# Mutating a nanobody against a Burkholderiales oxidase-family protein

The target is a pyridoxamine 5'-phosphate oxidase family protein from Burkholderiales: MSQPHEPMALPPPALNALQRCCPVLVLSVDADGYARSTYSWAVAVGKDVLRFGVDGGGATDANLTREGRVSIQLIGEGGMNLLLRGPVCRLPSNPLALGEIDMRAWQMRLAGQQDQAWLGVRTSALRYHATESAAETALRELEARIGLELLVPGCLLA

The starting binder is a 126-residue nanobody: DVQLVESGGGLVQAGGSLRVSCAASGRTFSIAAMGWFRQAPGKEREFVAAIKSKRDRTYYADSVKGRFTISRDSAKNTVYLQMNSLKPEDTAVYYCAAGLGPWWLPASTEPFYNYWGQGTQVTVSS

Here is the predicted structure of the unmutated complex.
């Protein structure tokens, strides 16, 4: 991968998709060397900075703590398929205010990206939908809360 | 399918303690959380406590925090509710419940739960 000389910036369609809580795959490497993919959500907090959630105390949280870097796959409507990568840091230790859900916030500064969309295709957005309407409503409400919580200004790490 | 059997209910004096148990059998590997709800005569069923299989995280209704403790024996697929400092207002039928998810539903609410026991009576005398 060749890195650009100028600051990296998200393409406008990706930046627009990330203005709200956007489903992503968080990609990390386990201690034994296998790739790990975890569905989660991200927002852009600048043209080259993403914040995303991970399950508190889970394998992804451990992988990111150990490696200090992350890859994120963004698959959105309209032919968007981007691999994003960069160094990562955990935001303040307080969990997101999500009630019973233990989600920790991480922040990635964009250091590389690759457009992986095939020419001549359309994509559907990567997104779970629940099969029961009450659960679907709750999932949409959770996504909205995650988006708001990820936009709260982070504290400096101690 | 999951079957739930409660036990350990009974009569106890105010200020006393009681432990109720709930044994799960059947397809228990998919259980995401187990919990306790209670229903007093003339009242709606209310959440008491829950424990999620993941990291055994526990959740309590405000009215029981500090007095009740939920715990799990994963080897036996059994959940316990240790009830201390009991008050007459704790008198109710206590129902065990098991939920498969989805995980984003709060375990403190009934829609999370797919399977329910028949209940065990707890009576706290003054």
């Amino acid at each position: 991968m060749s890195q650009p000389h100028e600051p990296m910036a998200l393409p406008p369609p990706a930046l627009n998709a990330l203005q709200r809580c956007c489903p992503v795959l968080v990609l990390s490497v386990d201690a034994d060397g296998y790739a790990r993919s975890t569905y989660s959500w991200a927002v852009a907090v600048g043209k080259d900075v993403l914040r995303f959630g991970v399950d508190g105390g889970g394998a992804t949280d451990a992988n990111l703590t150990r490696e200090g870097r992350v890859s994120i796959q963004l698959i959105g409507e309209g032919g968007m398929n981007l691999l994003l990568r960069g160094p990562v840091c955990r935001l303040p230790s307080n969990p997101l205010a999500l009630g019973e859900i233990d989600m920790r916030a991480w922040q990635m500064r964009l250091a590389g990206q690759q457009d992986q969309a095939w020419l001549g295709v359309r994509t559907s957005a990567l997104r779970y939908h629940a099969t029961e309407s009450a659960a679907e409503t709750a999932l949409r409400e959770l996504e909205a809360r995650i988006g708001l919580e990820l936009l709260v200004p982070g504290c400096l790490l101690a | 399918d999951v079957q739930l059997v409660e036990s350990g209910g009974g009569l106890v004096q105010a200020g006393g303690s009681l432990r109720v148990s709930c044994a799960a059998s059947g397809r228990t590997f998919s259980i995401a959380a187990m919990g306790w709800f209670r229903q007093a005569p003339g009242k709606e069923r209310e959440f008491v406590a829950a424990i999620k299989s993941k990291r055994d995280r526990t959740y309590y209704a405000d009215s029981v925090k500090g007095r009740f403790t939920i715990s799990r024996d994963s080897a036996k697929n059994t959940v316990y509710l240790q009830m201390n400092s009991l008050k007459p207002e704790d008198t109710a039928v206590y129902y065990c419940a098991a939920g498969l998810g989805p995980w984003w539903l709060p375990a403190s609410t009934e829609p999370f739960y797919n399977y329910w026991g028949q209940g065990t009576q707890v009576t706290v005398s003054s």

Residues are numbered sequentially along each chain, not by an antibody scheme. The site combines strands carrying target Tyr39, Trp41 and Asp55, loops carrying Glu100 and Asp102, and a helical stretch from Ala134 to Leu142. The binder's CDR2 loop meets the acidic residues with lysines and arginines, while Trp103 and Trp104 of CDR3 lie against nonpolar surface.

Every structure and binding effect here is a computed prediction, not a measurement. Each mutant is built on, and compared with, the baseline: the best design so far.

## 1. Arg55Met

Binder Arg55, in CDR2, forms a salt bridge with target Asp102, hydrogen-bonds to the Gly56 backbone and rests against Gly57. Here methionine lowers predicted binding. The mutant has no reliable placement, plausibly because methionine offers length without charge or a hydrogen-bond donor.

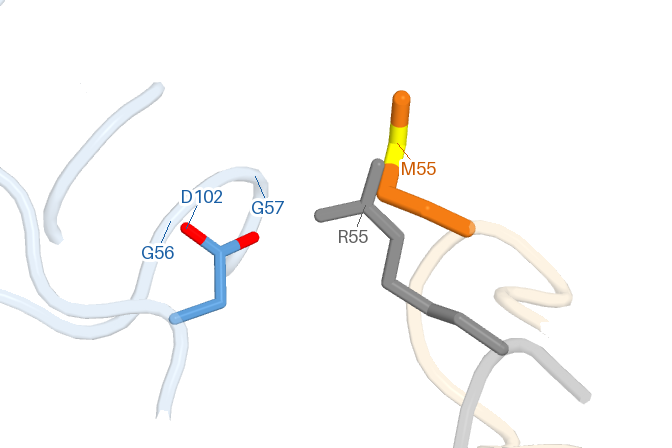
Arg55Met near target Gly56, Gly57 and Asp102, with the old side chain gray, the new one orange and target residues blue. Only one of the repeated predictions is pictured each time, with dashes for its possible hydrogen bonds; the text goes by what most predictions agree on, which may be fewer bonds.

## 2. Ser108Ile

Binder Ser108, in CDR3, hydrogen-bonds to target Glu100 through both backbone and side chain. The isoleucine variant is predicted to bind less strongly than the baseline. Its position is uncertain, but trading a small hydroxyl for branched hydrocarbon probably suits a carboxylate neighbor poorly.

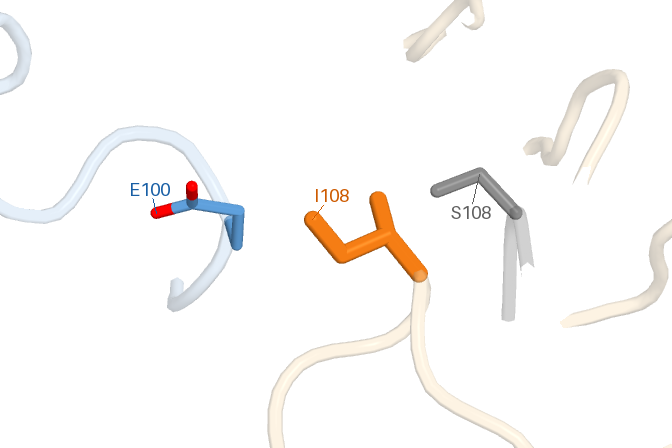
Ser108Ile beside target Glu100.

## 3. Arg57Gly

Binder Arg57, in CDR2, lies against target Asp102 and pairs with its charge. Should the binder carry glycine instead, its predicted affinity falls. No dependable complex emerges. Glycine removes the entire side chain and may also loosen the loop.

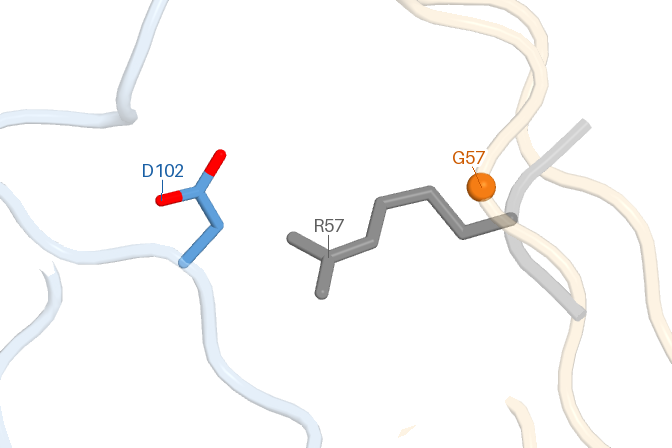
Arg57Gly beside target Asp102.

## 4. Leu100Asn/Trp104Phe

In CDR3, Leu100 has no steady target contact, while Trp104 touches target Ala130, Ala138 and Leu139 and hydrogen-bonds to the Ala135 backbone. The pair is a predicted gain for binding and becomes the baseline.

The binder shifts. Asn100 also lacks steady contact, but Phe104 settles among target Tyr39, Trp41, Tyr128 and Leu142. Binder Trp103 gains contact with target Ser40 and Gly53 and a hydrogen bond to the Tyr39 backbone. CDR2 gives up the Lys52 salt bridge to target Glu100, the Arg55 bond to Gly56 and the Arg57 packing against Asp102. The smaller ring may fit this aromatic pocket better, though neither mutation can be credited alone.

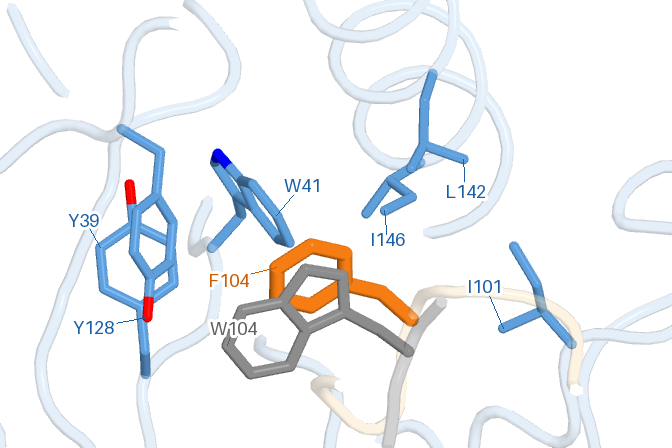
Trp104Phe among target Tyr39, Trp41, Tyr128 and Leu142, with the old binder laid onto the new pose.

## 5. Arg55Lys/Phe104Ile

Binder Arg55 pairs with target Asp102, and Phe104 occupies the aromatic pocket. The computed effect of replacing both is strongly unfavorable, leaving no trustworthy pose. Lysine keeps the charge but has fewer hydrogen-bond donors, and isoleucine lacks a flat ring. Either could matter.

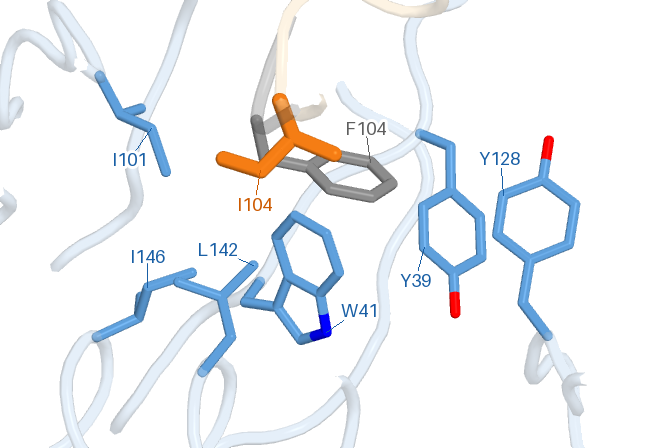
Phe104Ile among target Tyr39, Trp41, Tyr128 and Leu142.

## 6. Arg57Leu/Phe104Tyr

Binder Arg57 also bridges to target Asp102, while Phe104 lies against target Tyr39, Trp41, Tyr128 and Leu142. Here the two mutations sharply lower predicted binding. The binder cannot be placed with confidence. Leucine forfeits the charge, and tyrosine's hydroxyl may crowd the pocket, but their effects cannot be separated.

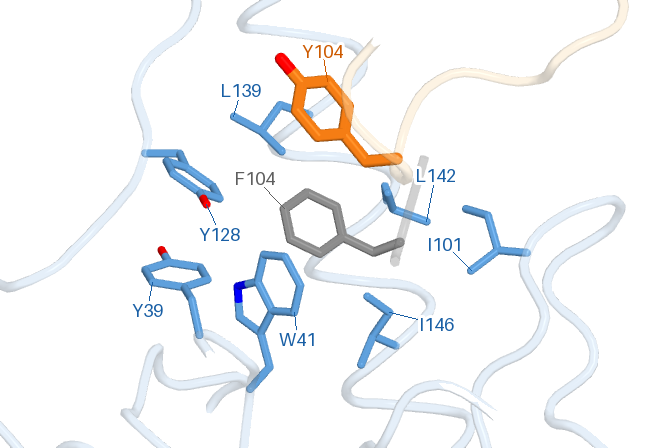
Phe104Tyr among target Tyr39, Trp41, Tyr128 and Leu142.

## 7. Ala107Val

Binder Ala107, in CDR3, has no steady target contact in this baseline. The valine variant is predicted to bind about as strongly and is not kept. Val107 grazes target Glu100, to which binder Ser108 gains a backbone hydrogen bond. This edge of the interface seems to have room for extra bulk without rewarding it.

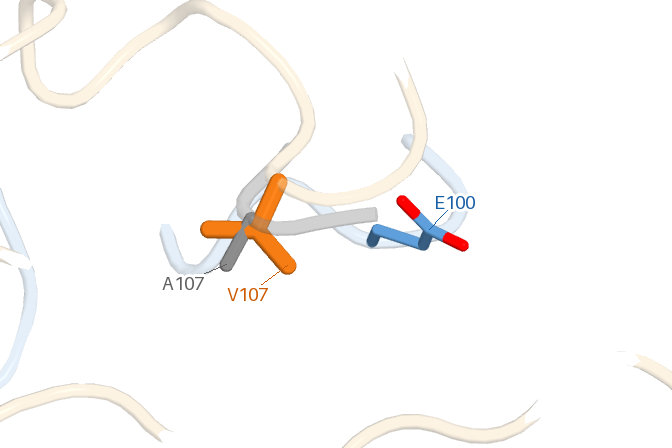
Ala107Val beside target Glu100.

## 8. Phe104Leu

This mutation alone replaces the binder ring that sits among target Tyr39, Trp41, Tyr128 and Leu142. With leucine there, expected affinity falls steeply. No convincing pose remains. Leucine is also hydrophobic, so the pocket probably responds to the size and flatness of the ring.

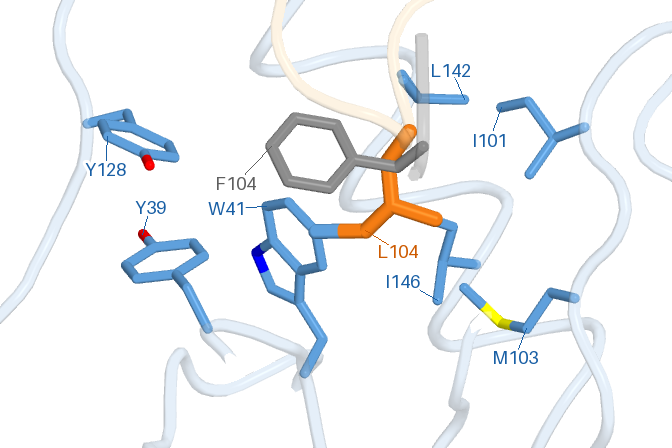
Phe104Leu among target Tyr39, Trp41, Tyr128 and Leu142.

## 9. Phe104Asn/Pro106Arg

Binder Phe104 fills the pocket, and nearby Pro106 rests against target Glu100. The pair is roughly binding-neutral in the prediction, and the baseline stands.

The binder adopts a different pose, with Asn104 making no steady contact. Arg106 lies along target Glu100 and Leu142 and forms a salt bridge with Glu100, though it approaches the like charge of target Arg145. The new arrangement may compensate for the missing ring, so this does not show that asparagine suits the pocket.

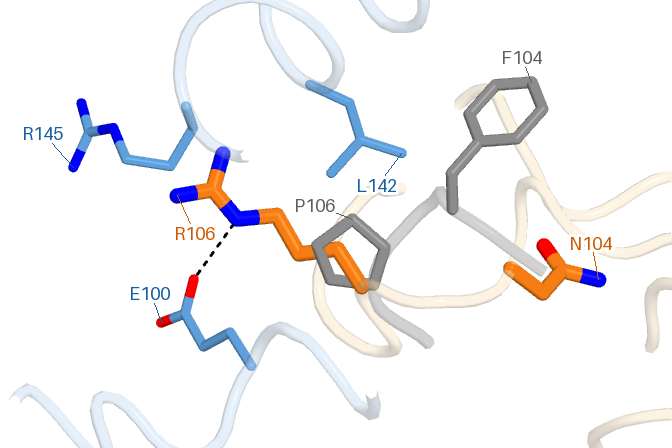
Phe104Asn/Pro106Arg near target Glu100, Leu142 and Arg145, with the old binder laid onto the new pose.

## 10. Phe104Ile

Isoleucine again replaces the binder ring beside target Tyr39 and Trp41, now with binder Arg55 intact. The predicted effect is strongly unfavorable, with no reliable pose. A branched side chain probably matches these aromatic surfaces poorly. This change could account for the loss in mutant 5, leaving the effect of Arg55Lys unknown.

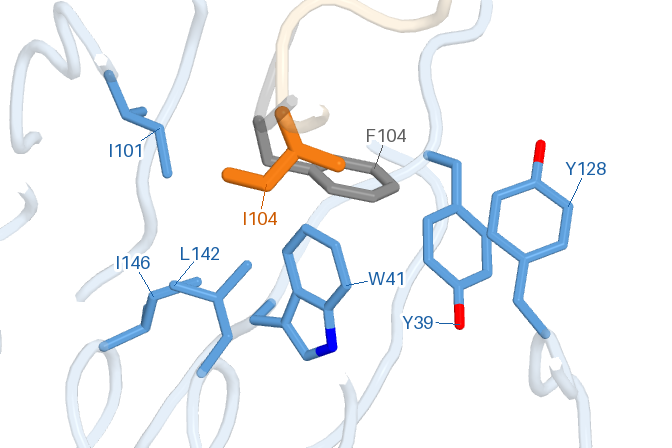
Phe104Ile near target Tyr39, Trp41, Tyr128 and Leu142.

## 11. Phe104Pro

Proline takes the place of the same pocket-filling binder phenylalanine. Here predicted binding drops sharply, and the complex is poorly defined. Proline's ring folds back onto the backbone, so it likely reaches less far and may distort CDR3.

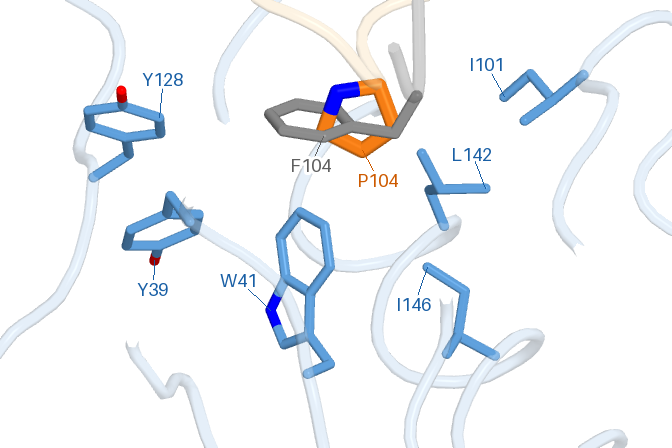
Phe104Pro among target Tyr39, Trp41, Tyr128 and Leu142.

## 12. Arg57Tyr/Phe104Val

These mutations replace a binder arginine paired with target Asp102 and the ring in the pocket. The variant is predicted to bind far less strongly than the baseline. Its placement is unresolved. Tyrosine cannot form the salt bridge and valine is probably too short, but neither is tested alone.

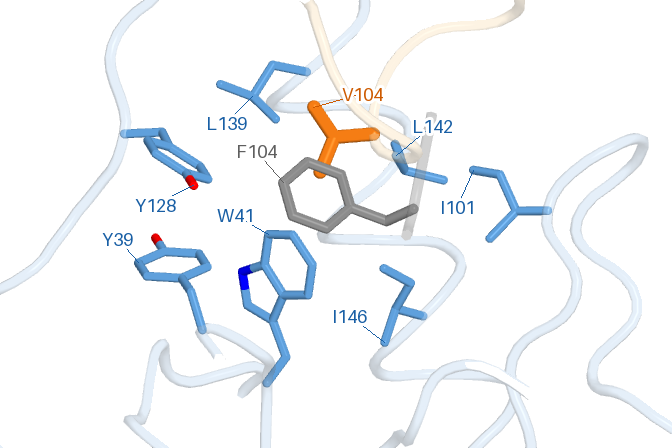
Phe104Val among target Tyr39, Trp41, Tyr128 and Leu142.

## 13. Glu110Gly

Binder Glu110, in CDR3, makes no steady contact with the target. Should it become glycine, predicted affinity rises, and this mutant is the new baseline. Gly110 makes no steady contact either, so contacts do not explain the gain. Removing negative charge near an acidic site, or freeing the backbone, might help.

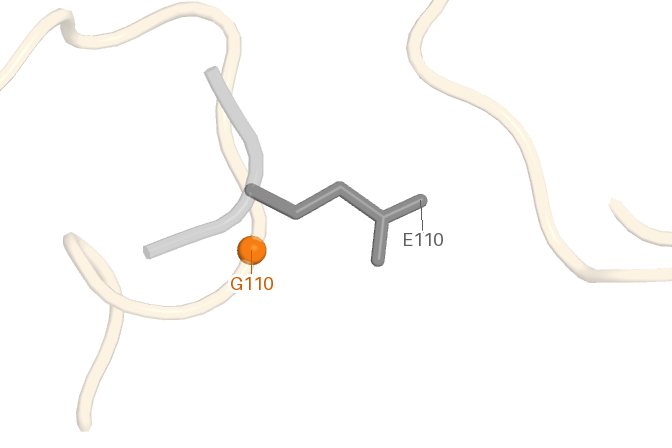
Glu110Gly, with no target residue close enough to draw.

## 14. Gly101Leu

Binder Gly101 is another CDR3 residue without a steady target partner. Leucine is a large predicted gain for binding and is carried forward.

Leu101 has no steady partner either, but the pose shifts. Binder Arg55 trades its salt bridge with target Asp102 for one with Asp55, and binder Arg57 gains a hydrogen bond to the target Gly56 backbone. Binder Trp103 leaves target Ser40 and the Tyr39 backbone and hydrogen-bonds to Thr38. The effect is presumably indirect: leucine may restrict CDR3 to a shape that seats other residues better.

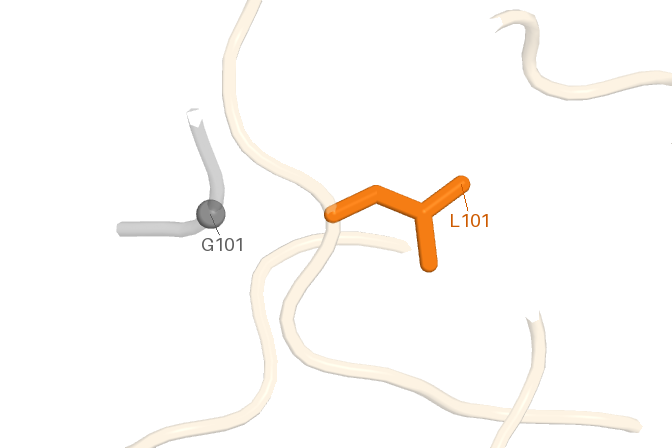
Gly101Leu, with no target residue near enough to be shown.

## 15. Lys54Asp/Ala107Val

Binder Lys54, in CDR2, forms a salt bridge with target Asp55, and Ala107 now brushes target Glu100. Together the mutations have little computed effect, and neither is kept.

The pose shifts, leaving Val107 without steady contact. Asp54 sits near the like charge of target Asp55 but touches Gly58 and Ala59, hydrogen-bonding to the latter's backbone. Binder Arg55 loses its bonds to target Asp55 and Gly56 and moves against Gly58, while binder Arg57 stops packing against Asp102. Binder Lys52 and Arg57 now pair with target Asp55, which may explain why the charge reversal is tolerated.

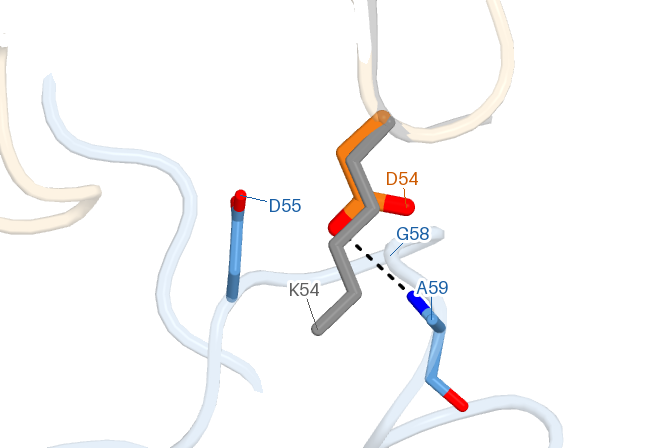
Lys54Asp near target Asp55, Gly58 and Ala59, with the old binder laid onto the new pose.

## 16. Thr109Ile

Binder Thr109, in CDR3, only just reaches target Ala138. Here isoleucine keeps predicted binding about steady, and the baseline is unchanged. Ile109 is similarly peripheral, probably burying too little surface to matter. Binder Trp103 regains contact with target Ser40, and binder Ala107 forms a backbone hydrogen bond with target Glu100, without evident benefit.

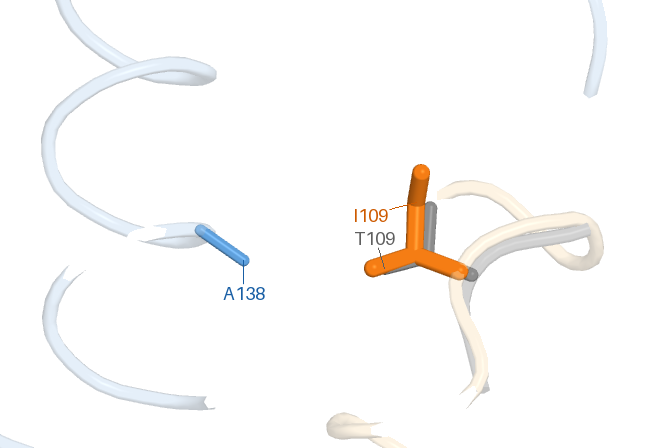
Thr109Ile beside target Ala138.

## The resulting design and what the target favors

The best design is mutant 14, carrying Leu100Asn/Gly101Leu/Trp104Phe/Glu110Gly, with a confidently modelled interface and far better predicted binding than the start: DVQLVESGGGLVQAGGSLRVSCAASGRTFSIAAMGWFRQAPGKEREFVAAIKSKRDRTYYADSVKGRFTISRDSAKNTVYLQMNSLKPEDTAVYYCAAGNLPWFLPASTGPFYNYWGQGTQVTVSS

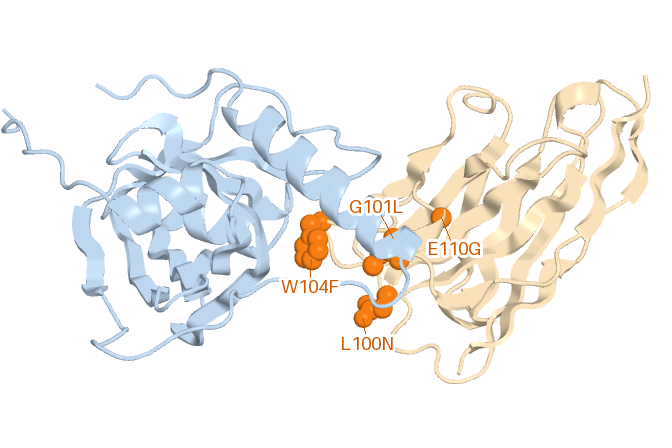
The final complex, with the target pale blue, the binder pale orange and side chains that differ from the start as orange spheres.

The predictions favor an aromatic core in CDR3. Binder Phe104 lies against target Tyr39, Trp41 and Tyr128. Binder Trp103, never mutated, hydrogen-bonds to target Thr38 and covers Gly53, Val54, Asp55 and Met103. Nonpolar binder residues surround this core: Pro106 meets target Ile101 and Leu142, while Pro111 and Phe112 cover the helix at Ala134, Ala135, Ala138 and Leu139.

They also favor positive charge in CDR2. Binder Lys54 and Arg55 pair with target Asp55, binder Arg57 pairs with Asp102, and both arginines bond to the Gly56 backbone. Target Glu100 is met by binder Tyr59 and the small, hydrogen-bonding Ser108. Away from direct contact, the models prefer leucine at binder position 101 and glycine at 110.

In the binder, the predictions argue against leucine, isoleucine or proline at 104, uncharged replacements for Arg55 or Arg57, and bulky hydrocarbon at 108. Added bulk at 107 or 109 brings no clear benefit. Losing Phe104 or Lys54 is tolerated only alongside a second mutation and a changed pose.